# Minibinder design against a Bacillota anti-sigma factor antagonist

The starting design is a 90-residue minibinder that lays three strands and a helix against an anti-sigma factor antagonist from Bacillota. All structures and binding effects described here are computed, not measured.

Target: MLKVGVFVARGVCRVVLNGELDVETVAQFKEVVGKIRECTLEVDMSGVSFIDSTGLKSLLDINNEWRQKGGKMLILRPQPDVAEVMRLVGLDRLLEQSTAPAGEEREE

Starting design: SSGGVEVVNIEKKILDRKGNEVRGLLTLYLIYKGKKLEPFYFPFPVNKGDLEESKKRIKLQVRAFAKEQNLSEKAFEYLLSKILEVIEKV

Backbone model:
């Protein structure tokens, strides 16, 4: 099961996920994200206990979409097991851009 | 027949074992109709106390991959059987 919270402020949309991001829930996640227009998408994964191959692909696809629009996607607070899986499958750059110091650091 | 898919290798990494639950990552190296695919990364939990429910979730995940890669039904069935052989032994 997946619960999705959406919060918008100052050109940033934060999506808070709770549960599993997998083959049974990814459509729900994508539907919510498809409505987002903000340039910065923050995906808070602190409540995500498991991610499968379809969940991983959804994060990659959404990241590519935001980059193509000139925006960015940040992954916030992935649990250790989920972060390890993401690194093993080559999502380390997405994790690195999301863990930049203090989140308030300027990027040019 | 394999429906045009060849499983070149399956690497298994166990990330955690707690009671009946095993969490890990399979990495599958595949050739489909003579073309090498990018590795298929397959993270899993499996609950040895409820293996049939775990298999249902695995089948759904493999079906989604097969749809994305446009695998034949026979390739899907072959791939699933190979994944399940590994999962049943963790």
């Amino acid at each position: 099961m997946l619960k999705v919270g959406v919060f918008v402020a100052r050109g940033v949309c934060r999506v808070v996920l709770n549960g599993e991001l997998d083959v049974e829930t990814v459509a729900q996640f994508k539907e919510v994200v498809g409505k987002i227009r903000e340039c910065t998408l923050e995906v808070d994964m602190s409540g995500v206990s498991f991610i499968d191959s379809t969940g991983l692909k959804s994060l990659l696809d959404i990241n590519n979409e935001w980059r193509q629009k000139g925006g960015k996607m940040l992954i916030l607070r992935p649990q250790p097991d989920v972060a390890e899986v993401m690194r093993l499958v080559g999502l380390d750059r997405l994790l690195e851009q999301s863990t930049a110091p203090a989140g308030e650091e300027r990027e040019e | 027949s394999s429906g045009g898919v060849e499983v070149v290798n399956i690497e298994k990494k166990i990330l955690d074992r707690k009671g009946n639950e095993v969490r890990g990552l399979l990495t599958l190296y595949l050739i489909y109709k003579g073309k090498k695919l990018e590795p298929f990364y397959f993270p899993f939990p499996v609950n040895k106390g409820d293996l049939e429910e775990s298999k249902k979730r695995i089948k759904l995940q493999v079906r989604a991959f097969a749809k994305e890669q446009n695998l034949s039904e026979k390739a899907f069935e072959y791939l699933l059987s190979k994944i399940l052989e590994v999962i049943e032994k963790v």

From the binder's strands, Lys13, Leu25 and Tyr41 cover a helical patch at target Leu88 and Val89. Pro43 nestles among target Asp52, Ser53, Leu56 and Val85, and Pro45 rests on target Phe50. From the binder's helix, Arg57 and Leu60 meet the target's acidic loop, Glu20 to Glu24, while Glu68 pairs with target Lys57.

## The Phe50 loop and its surroundings

R23M/Y41E is expected to reduce affinity. Binder Arg23 originally hydrogen-bonds to the backbone of target Ser49, and Tyr41 covers target Val89; the variant has no reliable placement. A carboxylate may suit that nonpolar patch poorly, but either swap could be responsible.

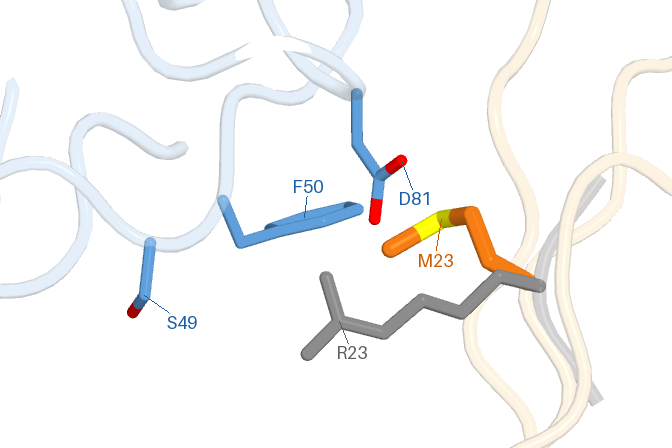
R23M laid onto the earlier pose near target Ser49, Phe50 and Asp81, with the old side chain gray, the new one orange and target residues blue. In every panel, a dashed line is a polar contact in that particular model; the description keeps to bonds found in a majority of the models.

With D16S/Q61Y, predicted binding is much stronger, making this the best design so far. Ser16 hydrogen-bonds to target Asp81, where Asp16 had no steady contact and may have been repelled. Tyr61 trades glutamine's hydrogen bonds with target Ser53 for one with Asp22, and spreads its ring across target Asp22, Val23, Phe50 and Asp52. Both swaps plausibly help, and both carry forward.

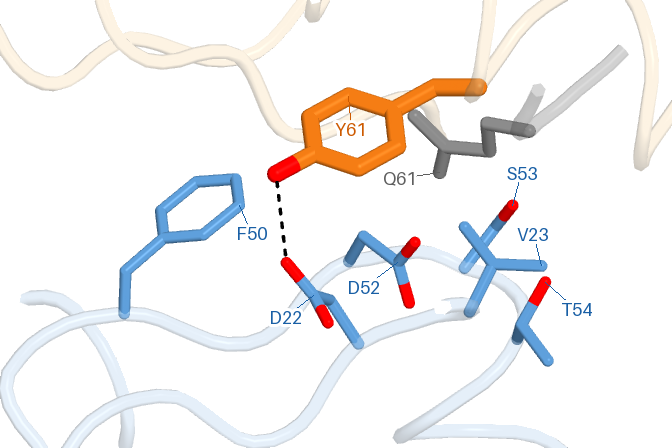
Q61Y among target Asp22, Val23, Phe50, Asp52 and Ser53.

The R57K/Y61K variant is expected to be a much weaker binder. It replaces both the tyrosine ring and the arginine bridging target Glu20 and Asp22, and cannot be placed with confidence. Positive charge alone seems insufficient for this acidic surface.

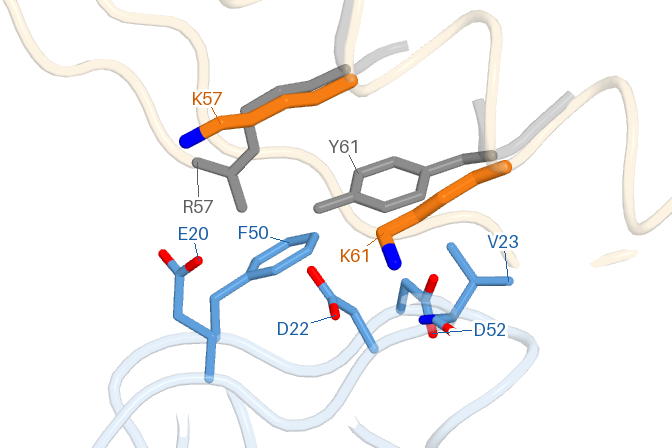
R57K/Y61K overlaid on the earlier pose beside target Glu20, Asp22, Phe50 and Asp52.

## The strands facing Asp81 and Ser53

L15E/F44Y leaves predicted binding greatly reduced. Binder Leu15 lies against target Asp81 and Glu84, whereas Glu15 hydrogen-bonds to target Asn64 in a different pose. Tyr44 loses phenylalanine's faint contact with target Phe50. Repulsion between acids could explain the move, though neither swap is isolated.

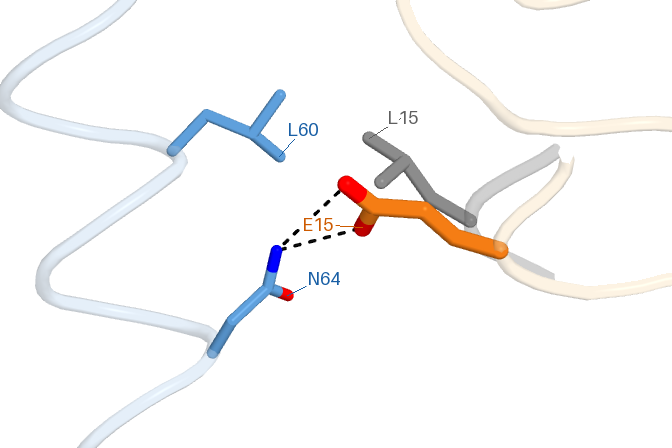
L15E near target Leu60 and Asn64, with the old binder laid onto the new pose.

Predicted binding is essentially unchanged by F40Y, which is not kept. Binder Phe40 rests on target Ser53, while tyrosine only grazes it. Elsewhere, contacts gained and lost around target Leu88 may offset each other.

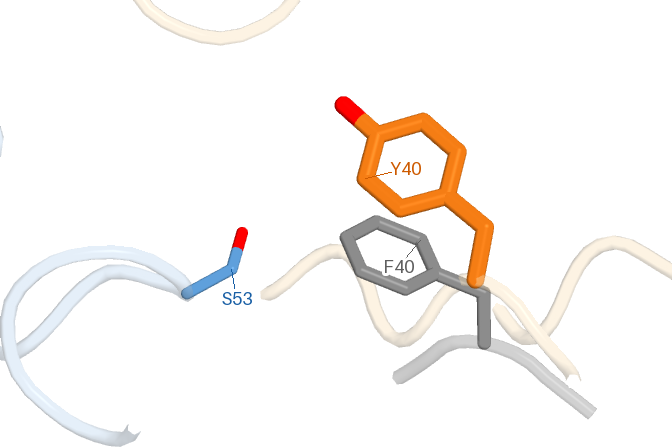
F40Y beside target Ser53.

L15I is expected to enhance affinity and joins the best design so far. Isoleucine touches target Asp81 and Glu84, as leucine did. Binder Lys13 gives up its salt bridge to target Glu84 and settles on Leu88, while binder Leu25 gains target Leu88 and Val89; Tyr41 and Glu68 each lose some packing. A beta-branched side chain suits a strand and may seat the sheet better.

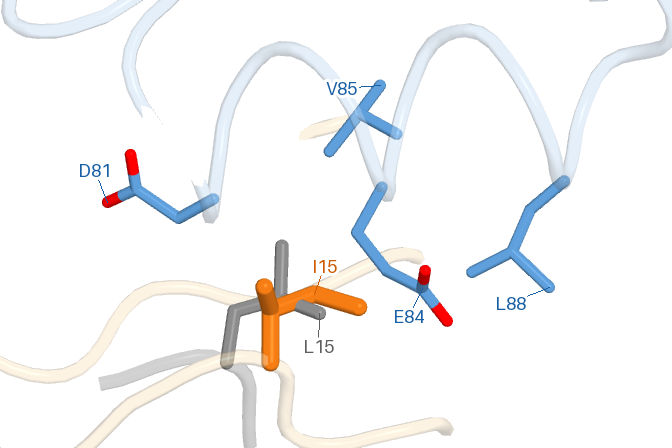
L15I with target Asp81, Glu84, Val85 and Leu88.

## The acidic loop and the hollow beside Phe50

R57K alone leaves predicted binding about the same and is set aside. The salt bridge from binder Arg57 to target Glu20 gives way to glancing contact with Asp22 and Glu24. That bridge appears dispensable, which points to Y61K as the likelier cause of the loss with R57K/Y61K.

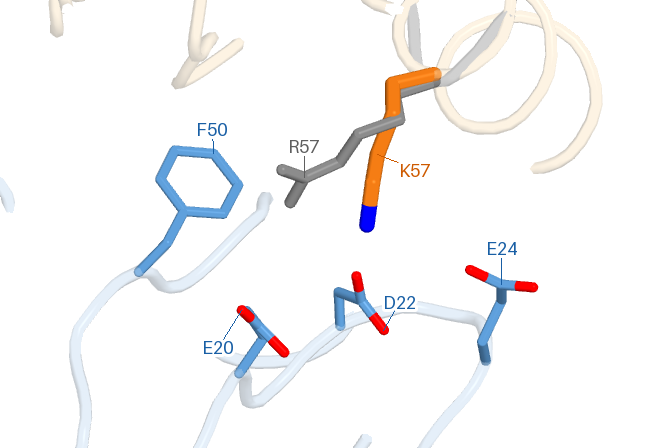
R57K near target Glu20, Asp22 and Glu24.

For R23I/R57I, predicted binding is far weaker. The binder's arginines had rested on target Phe50 and paired with Glu20, and no dependable pose emerges without them. Short, branched hydrocarbons may lack the reach or polarity needed at either position.

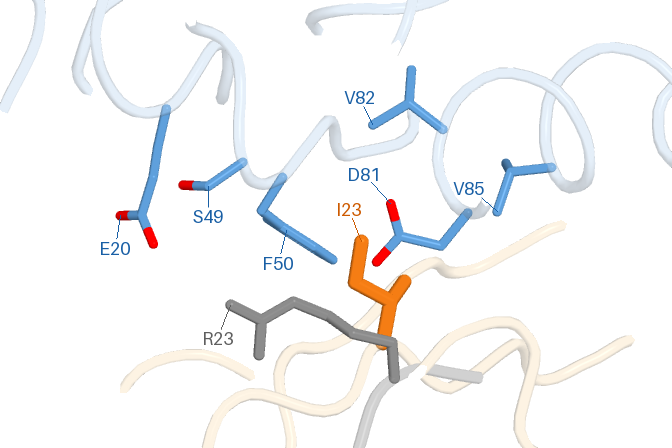
R23I superimposed on the earlier pose near target Ser49, Phe50 and Asp81.

P43I is expected to reduce affinity sharply. Binder Pro43 fits among target Phe50, Asp52, Ser53 and Val85, while the isoleucine variant docks uncertainly. This hollow probably favors proline's compact ring or its constrained backbone.

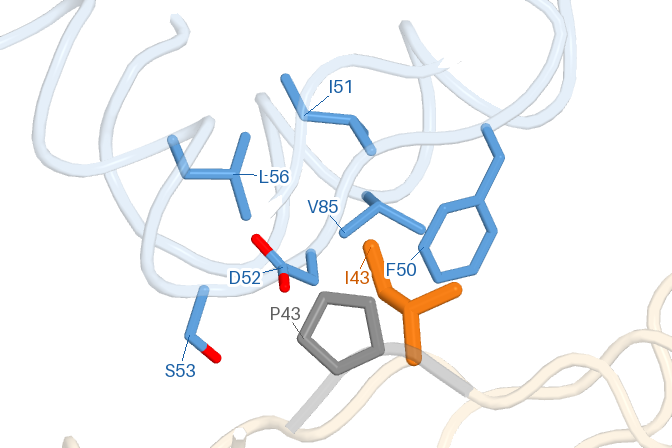
P43I surrounded by target Phe50, Asp52, Ser53 and Val85.

The P45I/A64H variant is expected to bind about as well, and is not adopted. Ile45 keeps proline's contact with target Phe50, and His64 keeps alanine's with target Val23 while also reaching Thr54. The added contact brings no evident benefit.

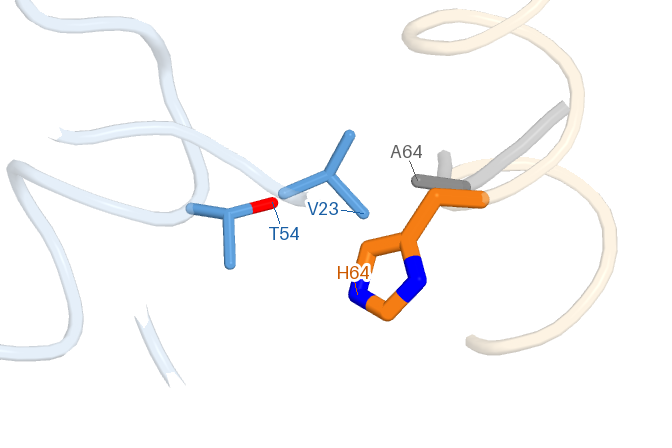
A64H next to target Val23 and Thr54.

Predicted binding is much weaker with L60F/A64L. Binder Leu60 and Ala64 sit against target Glu24 and Val23 respectively, and enlarging both leaves the pose in doubt. The extra bulk may hold the helix off the loop.

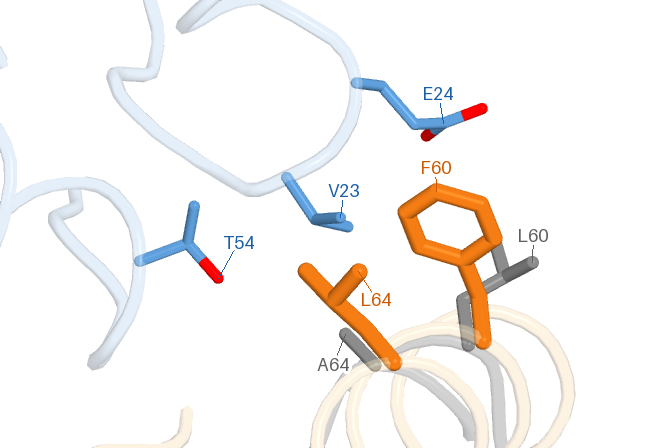
L60F/A64L laid onto the earlier pose by target Val23, Glu24 and Thr54.

L25M/P43Y is expected to be a far weaker binder. Met25 covers target Leu88 and Val89 as leucine did, but Tyr43 leaves target Phe50 and reaches Ile51 and Leu56. The pose shifts, breaking the hydrogen bond from binder Tyr61 to target Asp22 and the helix's contacts with Glu20 and Glu24. The bulky tyrosine seems the likelier cause.

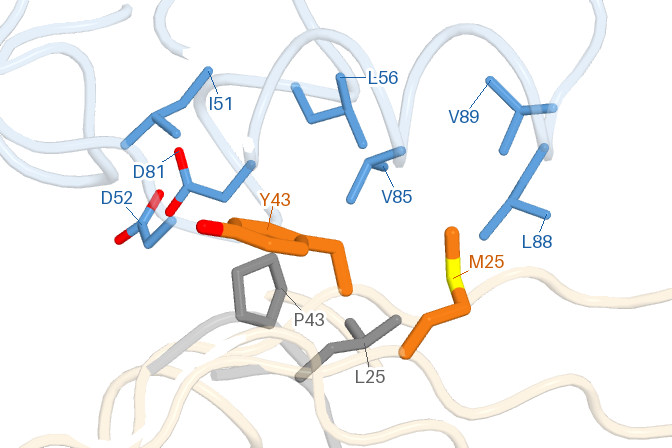
L25M/P43Y with target Ile51, Leu56, Val85, Leu88 and Val89.

R57Y greatly reduces predicted binding. The arginine that paired with target Glu20 is gone, and no convincing complex forms. Since lysine is tolerated without that bridge, the problem is probably ring bulk or lost positive charge.

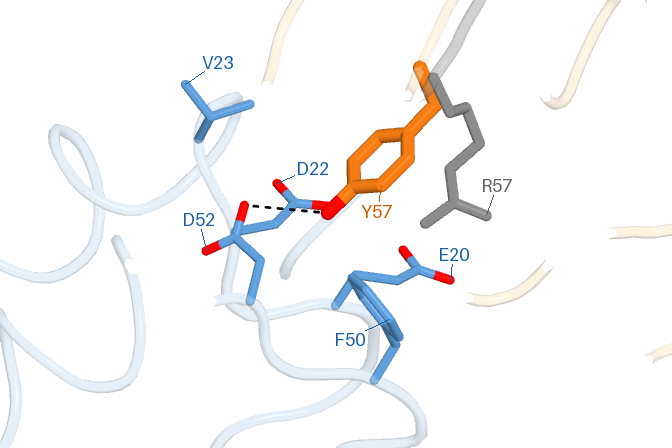
R57Y near target Glu20, Asp22 and Phe50.

With P43T/A64K, predicted binding is far weaker. Thr43 exchanges proline's contacts for hydrogen bonds to the backbone of target Ile51 and packing against Asp81 and Val82. Lys64 stays on target Val23 and adds a salt bridge to Asp22. The binder shifts, however, and packing lost at target Phe50, Leu88 and Val89 may outweigh these polar gains.

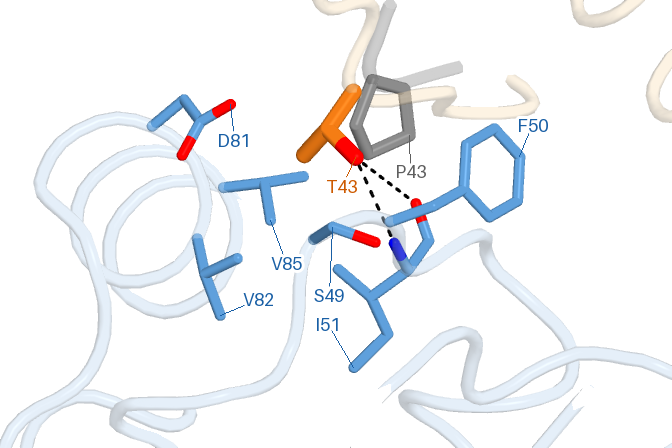
P43T by target Ile51, Asp81 and Val82, with the old binder overlaid on the new pose.

P43A is expected to reduce affinity severely. Alanine offers less surface than proline to target Phe50 and Val85, and the placement becomes unreliable. With smaller and larger side chains both disfavored, proline's particular geometry appears to matter.

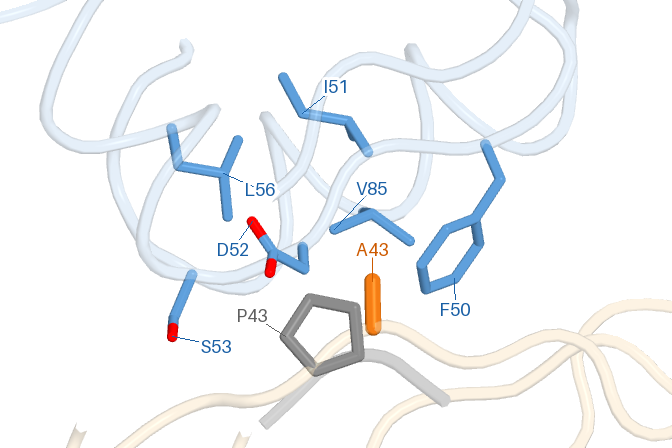
P43A placed on the earlier pose among target Phe50, Asp52, Ser53 and Val85.

## The surface from Val23 to Asp81

The Y61A variant is expected to be a much weaker binder. Alanine only brushes target Val23 and Asp52, losing tyrosine's hydrogen bond to Asp22 and its contact with Phe50. Binder Arg23 and Arg57 also lose their partners, suggesting that the ring anchors this whole region.

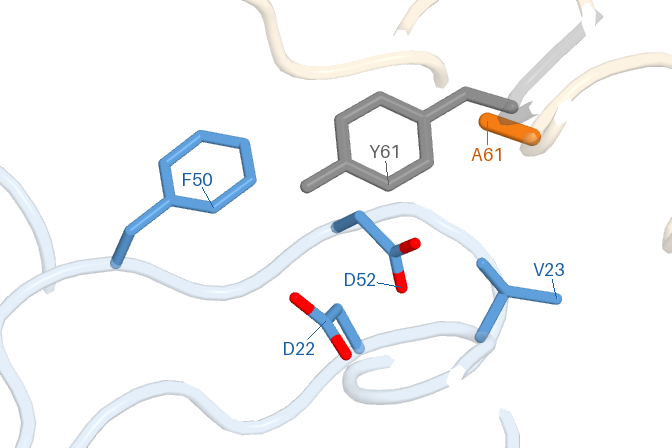
Y61A facing target Asp22, Val23, Phe50 and Asp52.

A64W makes predicted binding far weaker. Binder Ala64 sits against target Val23, and with tryptophan there is no trustworthy pose. Histidine was accommodated alongside P45I, so the larger indole probably exceeds the available room.

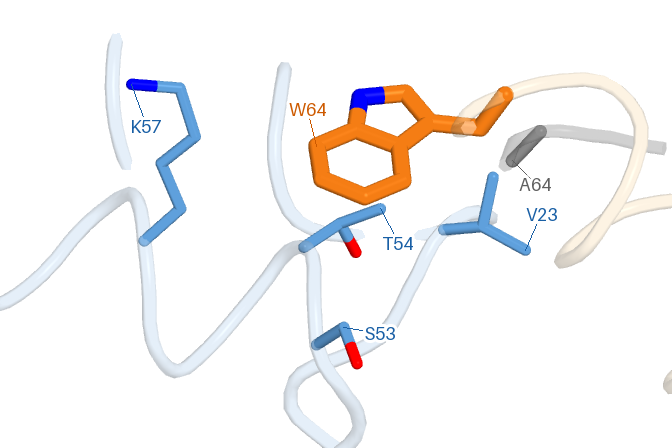
A64W near target Val23, Ser53, Thr54 and Lys57.

P43N/P45W is expected to reduce affinity greatly. Both new residues still touch target Phe50; Asn43 adds hydrogen bonds to target Asp81 and the backbone of Ser49 and Ile51, and Trp45 reaches target Ser49. As with P43T/A64K, the pose shifts and contacts at target Leu88 and Val89 are lost, which the hydrogen bonds apparently cannot offset.

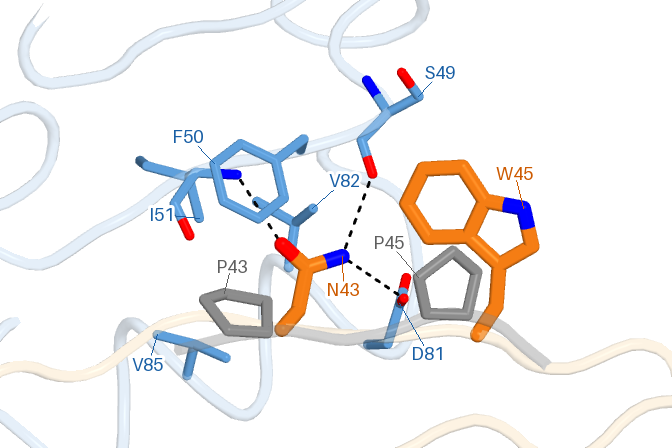
P43N/P45W beside target Ser49, Phe50, Ile51 and Asp81, with the old binder laid onto the new pose.

With R23H, predicted binding is practically unchanged, so arginine stays. His23 preserves the contact with target Phe50 and adds a hydrogen bond to Asp81. A flat, polar group may be all this position needs.

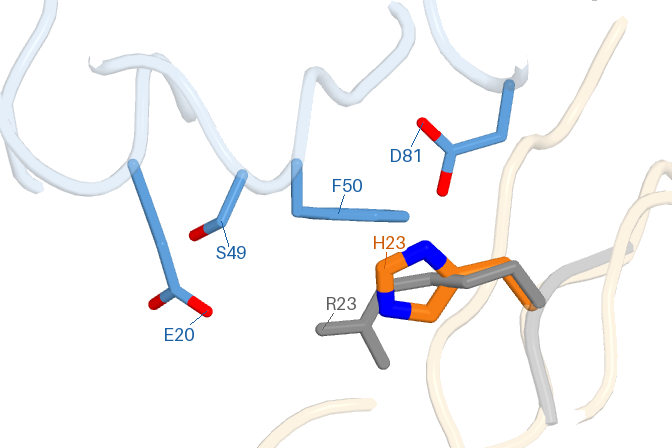
R23H with target Phe50 and Asp81.

## The whole interface

The best design overall carries L15I/D16S/Q61Y and is expected to be a much stronger binder than the start.

Final design: SSGGVEVVNIEKKIISRKGNEVRGLLTLYLIYKGKKLEPFYFPFPVNKGDLEESKKRIKLYVRAFAKEQNLSEKAFEYLLSKILEVIEKV

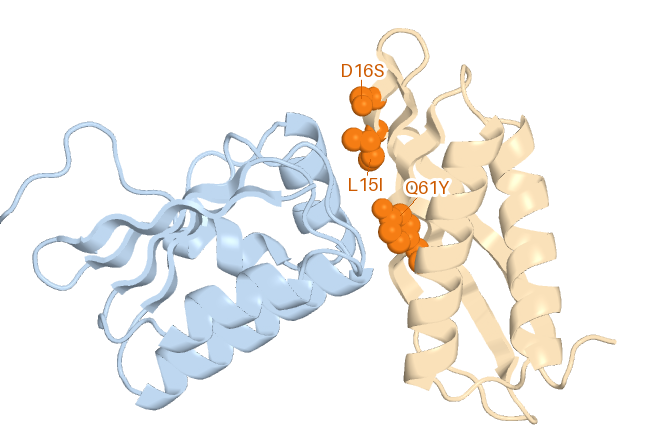
The final complex, with the target pale blue, the binder pale orange and the L15I/D16S/Q61Y side chains as orange spheres.

The predictions favor two anchors on the binder: proline at 43 in the hollow beside target Phe50, and tyrosine at 61, combining broad packing with a hydrogen bond to target Asp22. They prefer isoleucine to leucine at binder position 15, with Lys13, Leu25 and Tyr41 covering target Leu88 and Val89. Neutral Ser16 fits beside target Asp81, though its own contribution is untested.

There is some latitude on the binder: arginine or lysine at 57, arginine or histidine at 23, and Ile45 together with His64. The predictions argue against replacing Pro43, removing the Tyr61 ring, or placing tyrosine at 57 or tryptophan at 64. Paired swaps also caution, less certainly, against acids at 15 and 41, added bulk at 60, and polar contacts gained at the expense of nonpolar packing.